User: The target is phosphohistidine phosphatase from Brevibacterium.

Target sequence: MPYLVIGRHAKADRPPVDDFDRPLTDGGFAEAARLGEFLTDYPLDCLISSAALRTMQTAQGVADAFAKAGTELEVRADGALYDSDVDDWVEVISTIPADSTGAYIVGHEPTVSEVITELCADFELNTKFRPSSIAIFDLPAWGVAAGGFPQPEIHCFRE

Starting minibinder sequence: QSFDEELEKGFESIQKGIDELKNIPSLGQRKLQAQVLEGAFEHLVKKYKKYNLNNGLISEEEFEEKLKEFEKKKEEYKKEIKEKLK

Structure prediction before any mutation:
């Protein structure tokens, strides 16, 4: 019944700055806006992001779309999702409020793909998980064990 | 020999980011960057734990003592950030 949306940040620029501070490109901001508009069809009430600038900007694009649709959502930065592994993601998922109707969590490759395939053991990701890609899980409850997740829907907003 | 050089580099990088917050004219973008800086601190603490506690270089009690120091530093950073956000 709750939705869990797991995604990779939108297209990021490569200026000569620390990786943590890499921003989205203009195209990346457009991807985040399209992603956000799409996600307004889901009852999301929890937005969580790795603390890198590019993931925060992606999540802010989602928050902006919800605000335009009449729902104010705050982005929760979580430094544990930067340079993370599957266990870090499982821990962050456990922090989602039990009464949440849906959450969006954005992070980085290759970890996002690893998390998706660990959560749904029978899922084969046979396409690249490109910037702005999401996997949508329609869960029976928040307490589903890793490996037992249902098949996700995959979407990408690069176009 | 421990994680000290990495901690010092991390603190210097975060402090530089805080000092430069005022250079971001948009308040919304400045607030977003402030969250990035707070997250960088959290990541630095995660790295410290990984290299020291998880590798058995310090005990859980020693890590808990270090966490108190990290919490104090975190509050100092939050105070400085708040000042930069007007």
């Amino acid at each position: 019944m709750p939705y869990l949306v797991i995604g990779r940040h939108a297209k990021a620029d490569r200026p000569p700055v620390d990786d943590f501070d890499r921003p989205l490109t203009d195209g990346g901001f457009a991807e985040a806006a399209r992603l956000g508009e799409f996600l307004t069809d889901y009852p999301l009430d929890c937005l969580i992001s790795s603390a890198a600038l590019r993931t925060m900007q992606t999540a802010q694009g989602v928050a902006d779309a919800f605000a335009k649709a009449g729902t104010e959502l705050e982005v929760r930065a979580d430094g544990a999702l930067y340079d993370s592994d599957v266990d870090d993601w499982v821990e962050v998922i456990s922090t989602i409020p039990a009464d949440s109707t849906g959450a969006y969590i954005v992070g980085h490759e290759p970890t996002v793909s690893e998390v998706i395939t660990e959560l749904c053991a029978d899922f084969e990701l046979n396409t690249k998980f490109r910037p702005s890609s999401i996997a949508i899980f329609d869960l029976p409850a928040w307490g589903v064990a890793a490996g037992g997740f249902p098949q996700p829907e995959i979407h990408c907003f690069r176009e | 020999q421990s994680f000290d050089e990495e901690l010092e580099k991390g603190f210097e990088s975060i402090q530089k980011g805080i000092d430069e917050l005022k250079n971001i004219p948009s308040l919304g973008q400045r607030k977003l960057q402030a969250q990035v800086l707070e997250g960088a601190f959290e990541h630095l603490v995660k790295k410290y734990k990984k290299y020291n506690l998880n590798n058995g270089l310090i005990s859980e009690e020693e890590f808990e003592e270090k966490l108190k120091e990290f919490e104090k530093k975190k509050e100092e950073y939050k105070k400085e950030i708040k000042e930069k956000l007007k």

Advisor: All structures and binding effects discussed here are computed predictions, not measurements.

User: The first round makes three binder swaps, G39→Y, E42→S and H43→I. G39 grazes target F20, A51 and G79, E42 hydrogen-bonds to the target's G79 backbone, and H43 rests against target Y82 and D83. What happens?

Advisor: Predicted affinity falls sharply, and no reliable binding pose emerges. Tyrosine may be too bulky for the space at glycine, but the three effects cannot be separated. The starting design remains the running best.

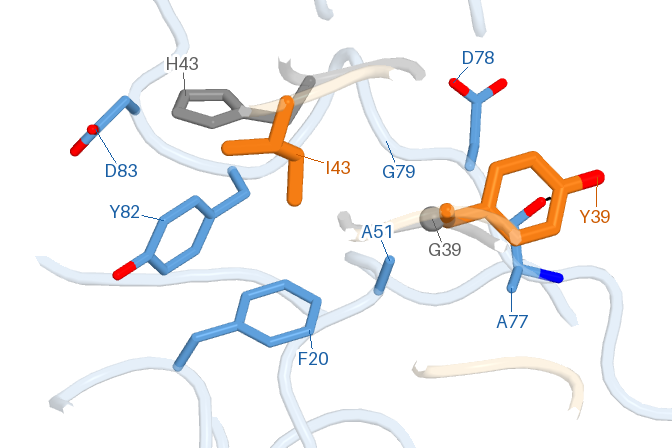
Binder swaps H43→I and G39→Y, with old side chains in gray, new ones in orange, and target residues including F20, A51, G79 and Y82 in blue. Here and below, any dashes link polar atoms that lie close in one sampled model; the description keeps to bonds found in a majority of the models.

User: What about G39→I alone, at that same light contact with target F20, A51 and G79?

Advisor: It is far inferior by the score, again without a dependable pose. Glycine has no side chain, so it probably lets the binder's second helix lie close to the target, where branched isoleucine cannot fit. G39 stays.

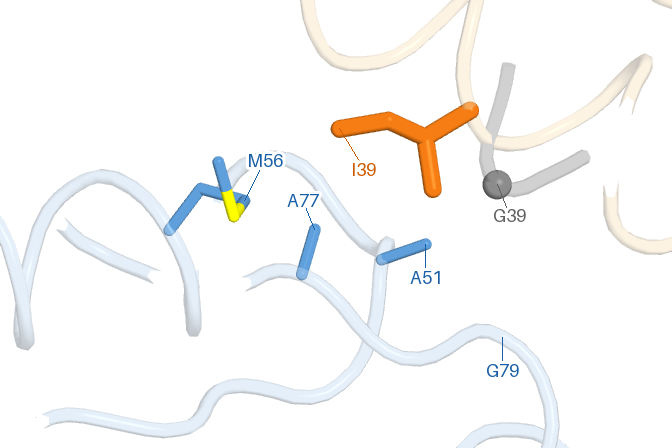
Binder swap G39→I beside target A51, M56, A77 and G79.

User: Earlier in that helix, binder L32 lies against target M56, Q57 and Q60. How does L32→T fare?

Advisor: Predicted affinity is essentially unchanged, and leucine is retained. The smaller, more polar threonine only brushes target L53 and M56, which suggests that leucine's extra packing contributes little.

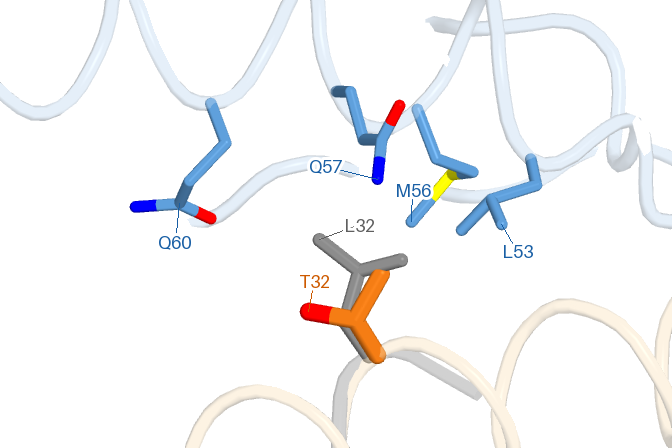
Binder swap L32→T with target L53, M56, Q57 and Q60.

User: Next is H43→Y, where the binder's histidine sits against target Y82 and D83.

Advisor: This swap is expected to help, and it joins the running best. Y43 keeps both contacts and adds a hydrogen bond to target D83, while binder K46 gains one to the backbone of target Y82. Tyrosine plausibly preserves the ring packing while its hydroxyl reaches a partner that histidine misses.

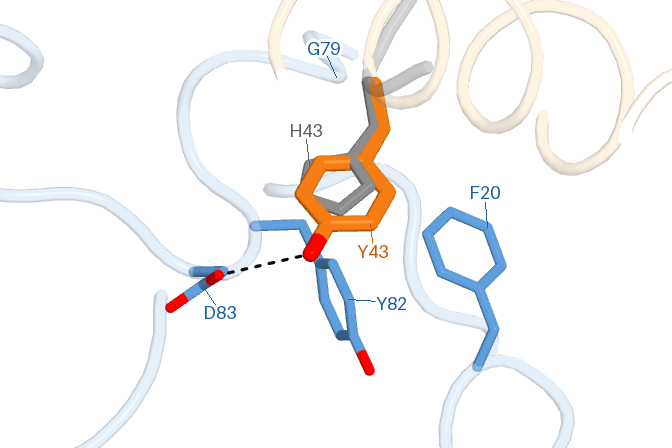
Binder swap H43→Y among target F20, G79, Y82 and D83.

User: Binder E42 hydrogen-bonds to the target's G79 backbone but sits near another negative charge, target D78. What does E42→A do?

Advisor: The calculation disfavors it, so E42 stays. Alanine makes only faint contact with target G79. Any relief from charge repulsion seems to be outweighed by losing a longer side chain capable of hydrogen bonding.

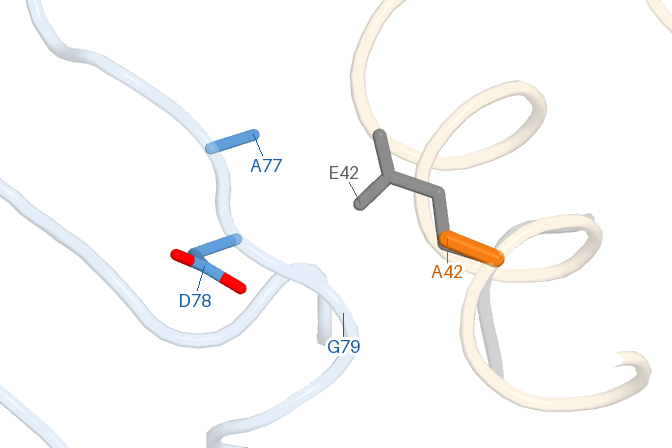
Binder swap E42→A near target A77, D78 and G79.

User: This round combines V36→M, G39→R and K46→V. Binder V36 nestles against target F20, L53 and M56, and G39 skims the surface. K46 forms a salt bridge with target D88 and hydrogen bonds to the target backbone at A80, Y82 and D83.

Advisor: Predicted affinity falls, and none of the swaps is kept. The binder shifts, with R39 forming a salt bridge to target D21, bonding to the backbone of target F20 and A51, and taking over V36's former packing partners. M36 has no lasting contact, and V46 leans on target G79 and Y82. Arginine may find room only by displacing the helix, so its new contacts need not mean a better interface.

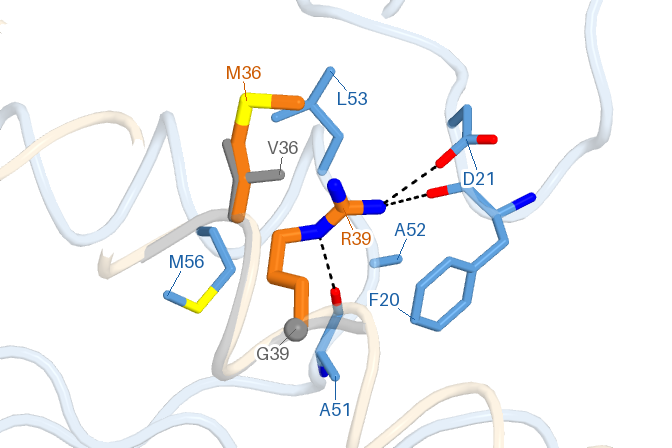
Binder swaps G39→R and V36→M, with the old binder laid onto the new pose, near target F20, D21, A51, L53 and M56.

User: What about L32→Y, G39→L and Y43→H together? Binder L32 meets target M56 and Q60, G39 lies close to target A51, and Y43 engages target Y82 and D83.

Advisor: The set is expected to hurt badly and is discarded. With no trustworthy pose, there are no new contacts to interpret. It does undo the favorable tyrosine at 43 and add bulk at 39, both plausible costs given earlier rounds.

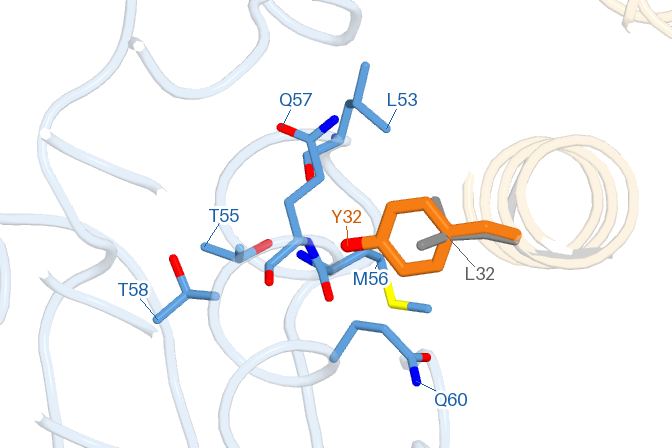
Binder swap L32→Y, with the variant laid onto the earlier design's pose, near target L53, M56, Q57 and Q60.

User: How does K46→G turn out? That binder lysine pairs with target D88 and bonds to the target backbone at A80, Y82 and D83.

Advisor: The two designs are about level by the score, and K46 stays. Glycine holds no steady contact, so the contacts alone don't explain the tie. Perhaps lysine's bonds only just repay the cost of shedding water and immobilizing a flexible side chain.

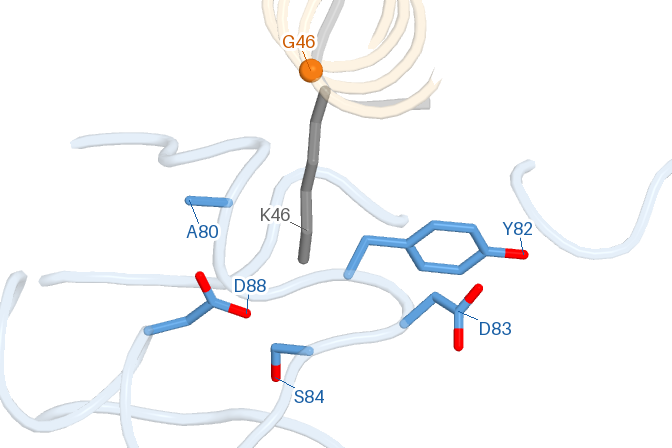
Binder swap K46→G with target A80, Y82, D83 and D88.

User: Binder L37, also in the second helix, has no consistent contact with the target. What comes of L37→Y?

Advisor: Predicted affinity rises, making this the running best. Y37 hydrogen-bonds to target D21, as does binder Q33. Binder V36 picks up target A51 and binder Y43 picks up target F20, although K46 loses its backbone bonds to target Y82 and D83. The likely benefit is a hydroxyl that reaches the aspartate, along with small adjustments down the helix.

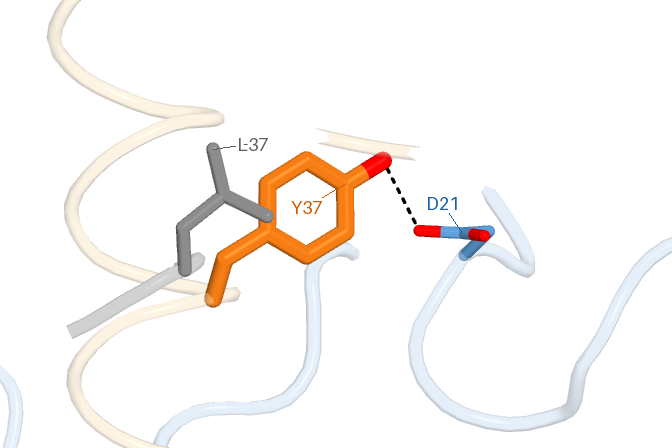
Binder swap L37→Y and target D21.

User: Now come Q33→W, Q35→V and K47→N. Binder Q33 bonds to target D21 and touches L53, Q35 lies on target M56 and bonds to the V75 backbone, and K47 grazes target D83.

Advisor: This combination is strongly disfavored by the calculation, which finds no convincing pose. Losing the glutamines' hydrogen bonds or accommodating a large tryptophan could be responsible, but no swap is isolated. All three original residues remain.

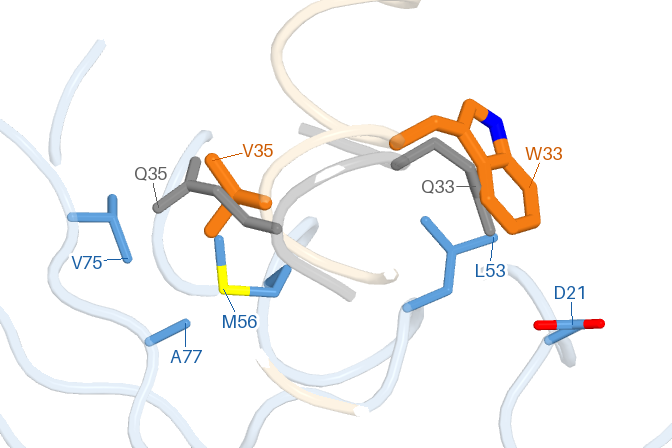
Binder swaps Q35→V and Q33→W near target D21, L53, M56 and V75.

User: And Q35→V with A40→L and E42→Q? Binder Q35 contacts target M56 and the V75 backbone, A40 rests on target F20, and E42 has no steady partner in the current model.

Advisor: The variant is inferior by the score and is set aside. V35 still meets target M56, L40 meets target F20, and Q42 bonds to the target's G79 backbone. However, valine cannot make glutamine's bond to target V75, and binder Y43 loses its contact with F20. Either loss might contribute.

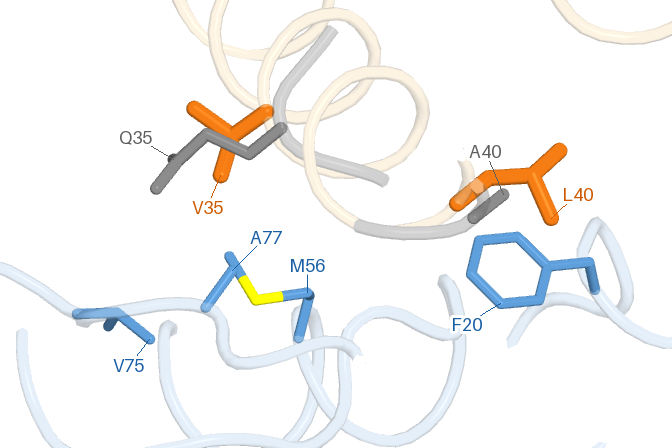
Binder swaps Q35→V and A40→L with target F20, M56, V75 and A77.

User: Binder Y37 hydrogen-bonds to target D21. What is the effect of Y37→G?

Advisor: It is expected to hurt, so tyrosine stays. Glycine cannot reach D21, and binder V36 loses target A51, though L32 gains target Q57. Besides removing a hydrogen bond, glycine may make the helix less stable.

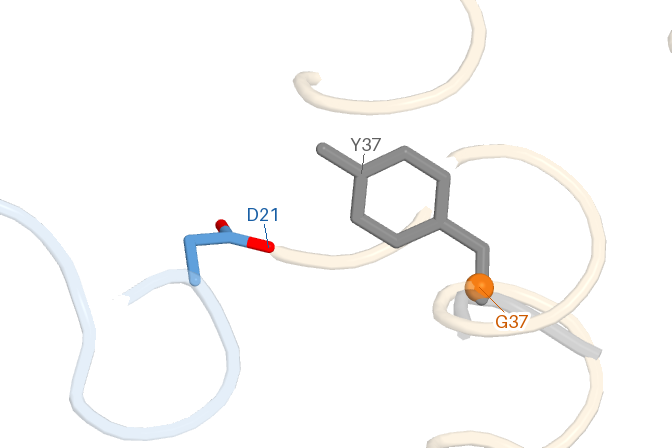
Binder swap Y37→G and target D21.

User: The next round brings D4→L, A40→K and K46→H. Binder D4, in the first helix, has no steady target contact. A40 touches target F20, while K46 packs and bonds with target A80 and pairs with D88.

Advisor: The result is superior by the score, and all three swaps enter the running best. K40 keeps the F20 contact and adds a salt bridge to target D18. H46 rests on target A80 and hydrogen-bonds to D88, while L4 makes no lasting contact. Binder S13 and Y37 lose their hydrogen bonds to target D18 and D21, respectively, and V36 loses target A51. Lysine plausibly suits position 40 because its carbon chain can cover an aromatic ring while its tip meets an acid, but the gain belongs to the swaps as a group.

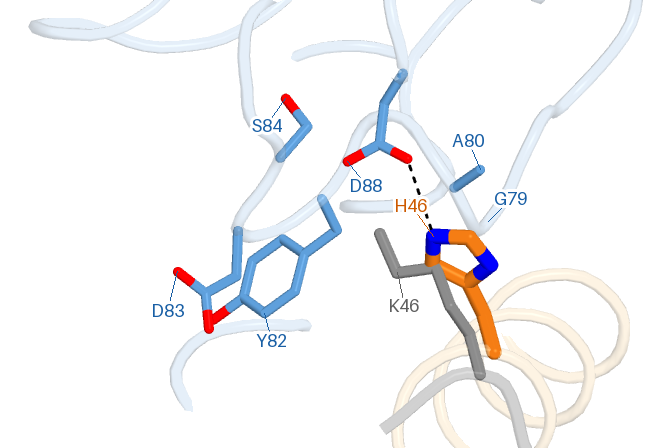
Binder swap K46→H near target A80, Y82, D83 and D88.

User: Binder Y37 now only brushes target D21. What does Y37→R give?

Advisor: Predicted affinity holds about steady, and Y37 is kept. Arginine forms a salt bridge with D21, but exposed charge pairs often yield little net benefit. This position appears to accept either long side chain with a hydrogen-bond donor at its end.

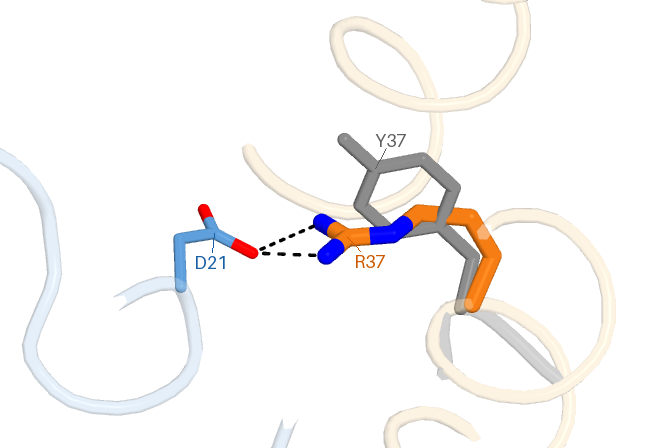
Binder swap Y37→R and target D21.

User: What about K73→I, in the binder's third helix, where lysine has no regular target contact?

Advisor: The calculation shows no real preference, so K73 remains. Isoleucine doesn't engage the target either. Binder E42 is no longer close to target D78, without evident benefit, and position 73 is probably too remote to matter much.

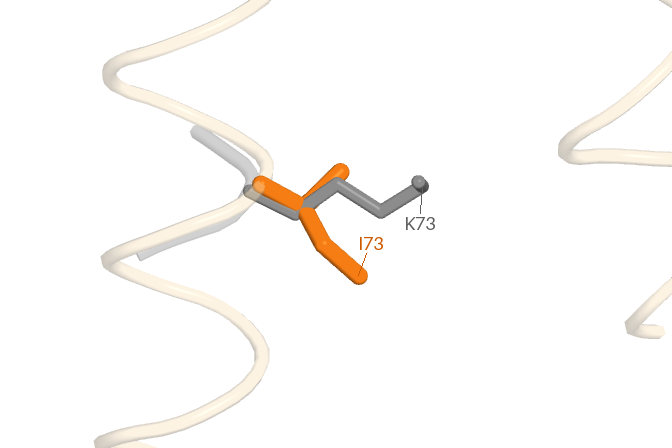
Binder swap K73→I, with no target residue near enough to be drawn.

User: Consider Q33→L, Y37→M and G39→W. Binder Q33 bonds to target D21, Y37 grazes that same residue, and G39 lightly touches target A51 and G79.

Advisor: Predicted affinity falls steeply, leaving the running best unchanged. W39 presses against target A51, A77, D78 and G79 and bonds to the A77 backbone, which binder Q35 now also reaches. Yet neither L33 nor M37 engages target D21, and binder E42 and Y43 lose their contacts with G79. Tryptophan may wedge that stretch of helix away while the other swaps remove polar partners for D21.

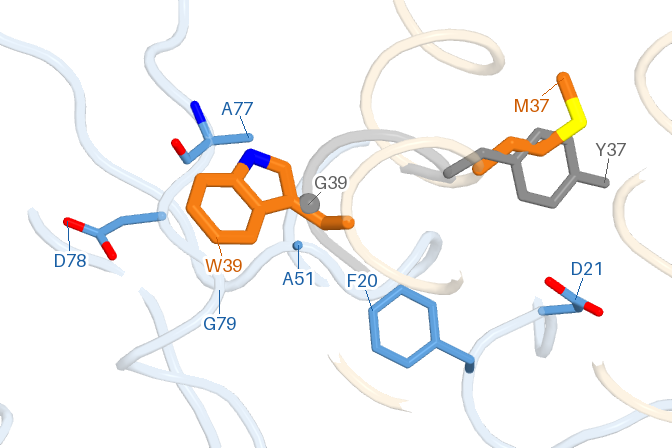
Binder swaps G39→W and Y37→M with target D21, A51, A77, D78 and G79.

User: Which design is best overall?

Advisor: It carries D4→L, L37→Y, A40→K, H43→Y and K46→H. It is far superior to the start by the score, and its interface is confidently predicted.

Final sequence: QSFLEELEKGFESIQKGIDELKNIPSLGQRKLQAQVYEGKFEYLVHKYKKYNLNNGLISEEEFEEKLKEFEKKKEEYKKEIKEKLK

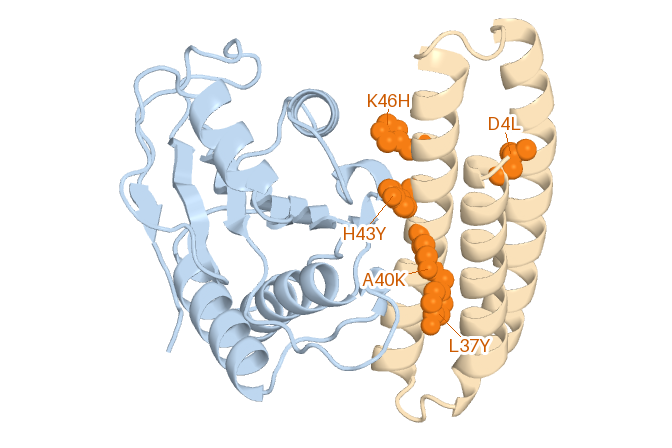
The whole final complex, with the target in pale blue, the binder in pale orange, and side chains that differ from the start as orange spheres.

User: What does this target want from a binder?

Advisor: The predictions favor a closely seated second helix with glycine at binder position 39. Every variant with a larger residue there fares worse, though only isoleucine is tested alone. Nearby, compact, nonpolar V36 covers target L53 and M56, and tyrosine at 43 lies against target F20, G79, Y82 and D83.

Around this core, the favored design offers hydrogen-bond donors and positive charges to the target's aspartates: binder Q33 to D21, K40 to D18, H46 to D88, and the unchanged K50 to D85 and D88. Tyrosine or arginine suits position 37, near target D21. Binder Q35 and E42 reach the target backbone at V75 and G79, while positions 32 and 46 tolerate smaller residues.

The calculations argue against bulk at 39, glycine at 37 and alanine at 42, and, less certainly, against nonpolar replacements for Q33 and Q35.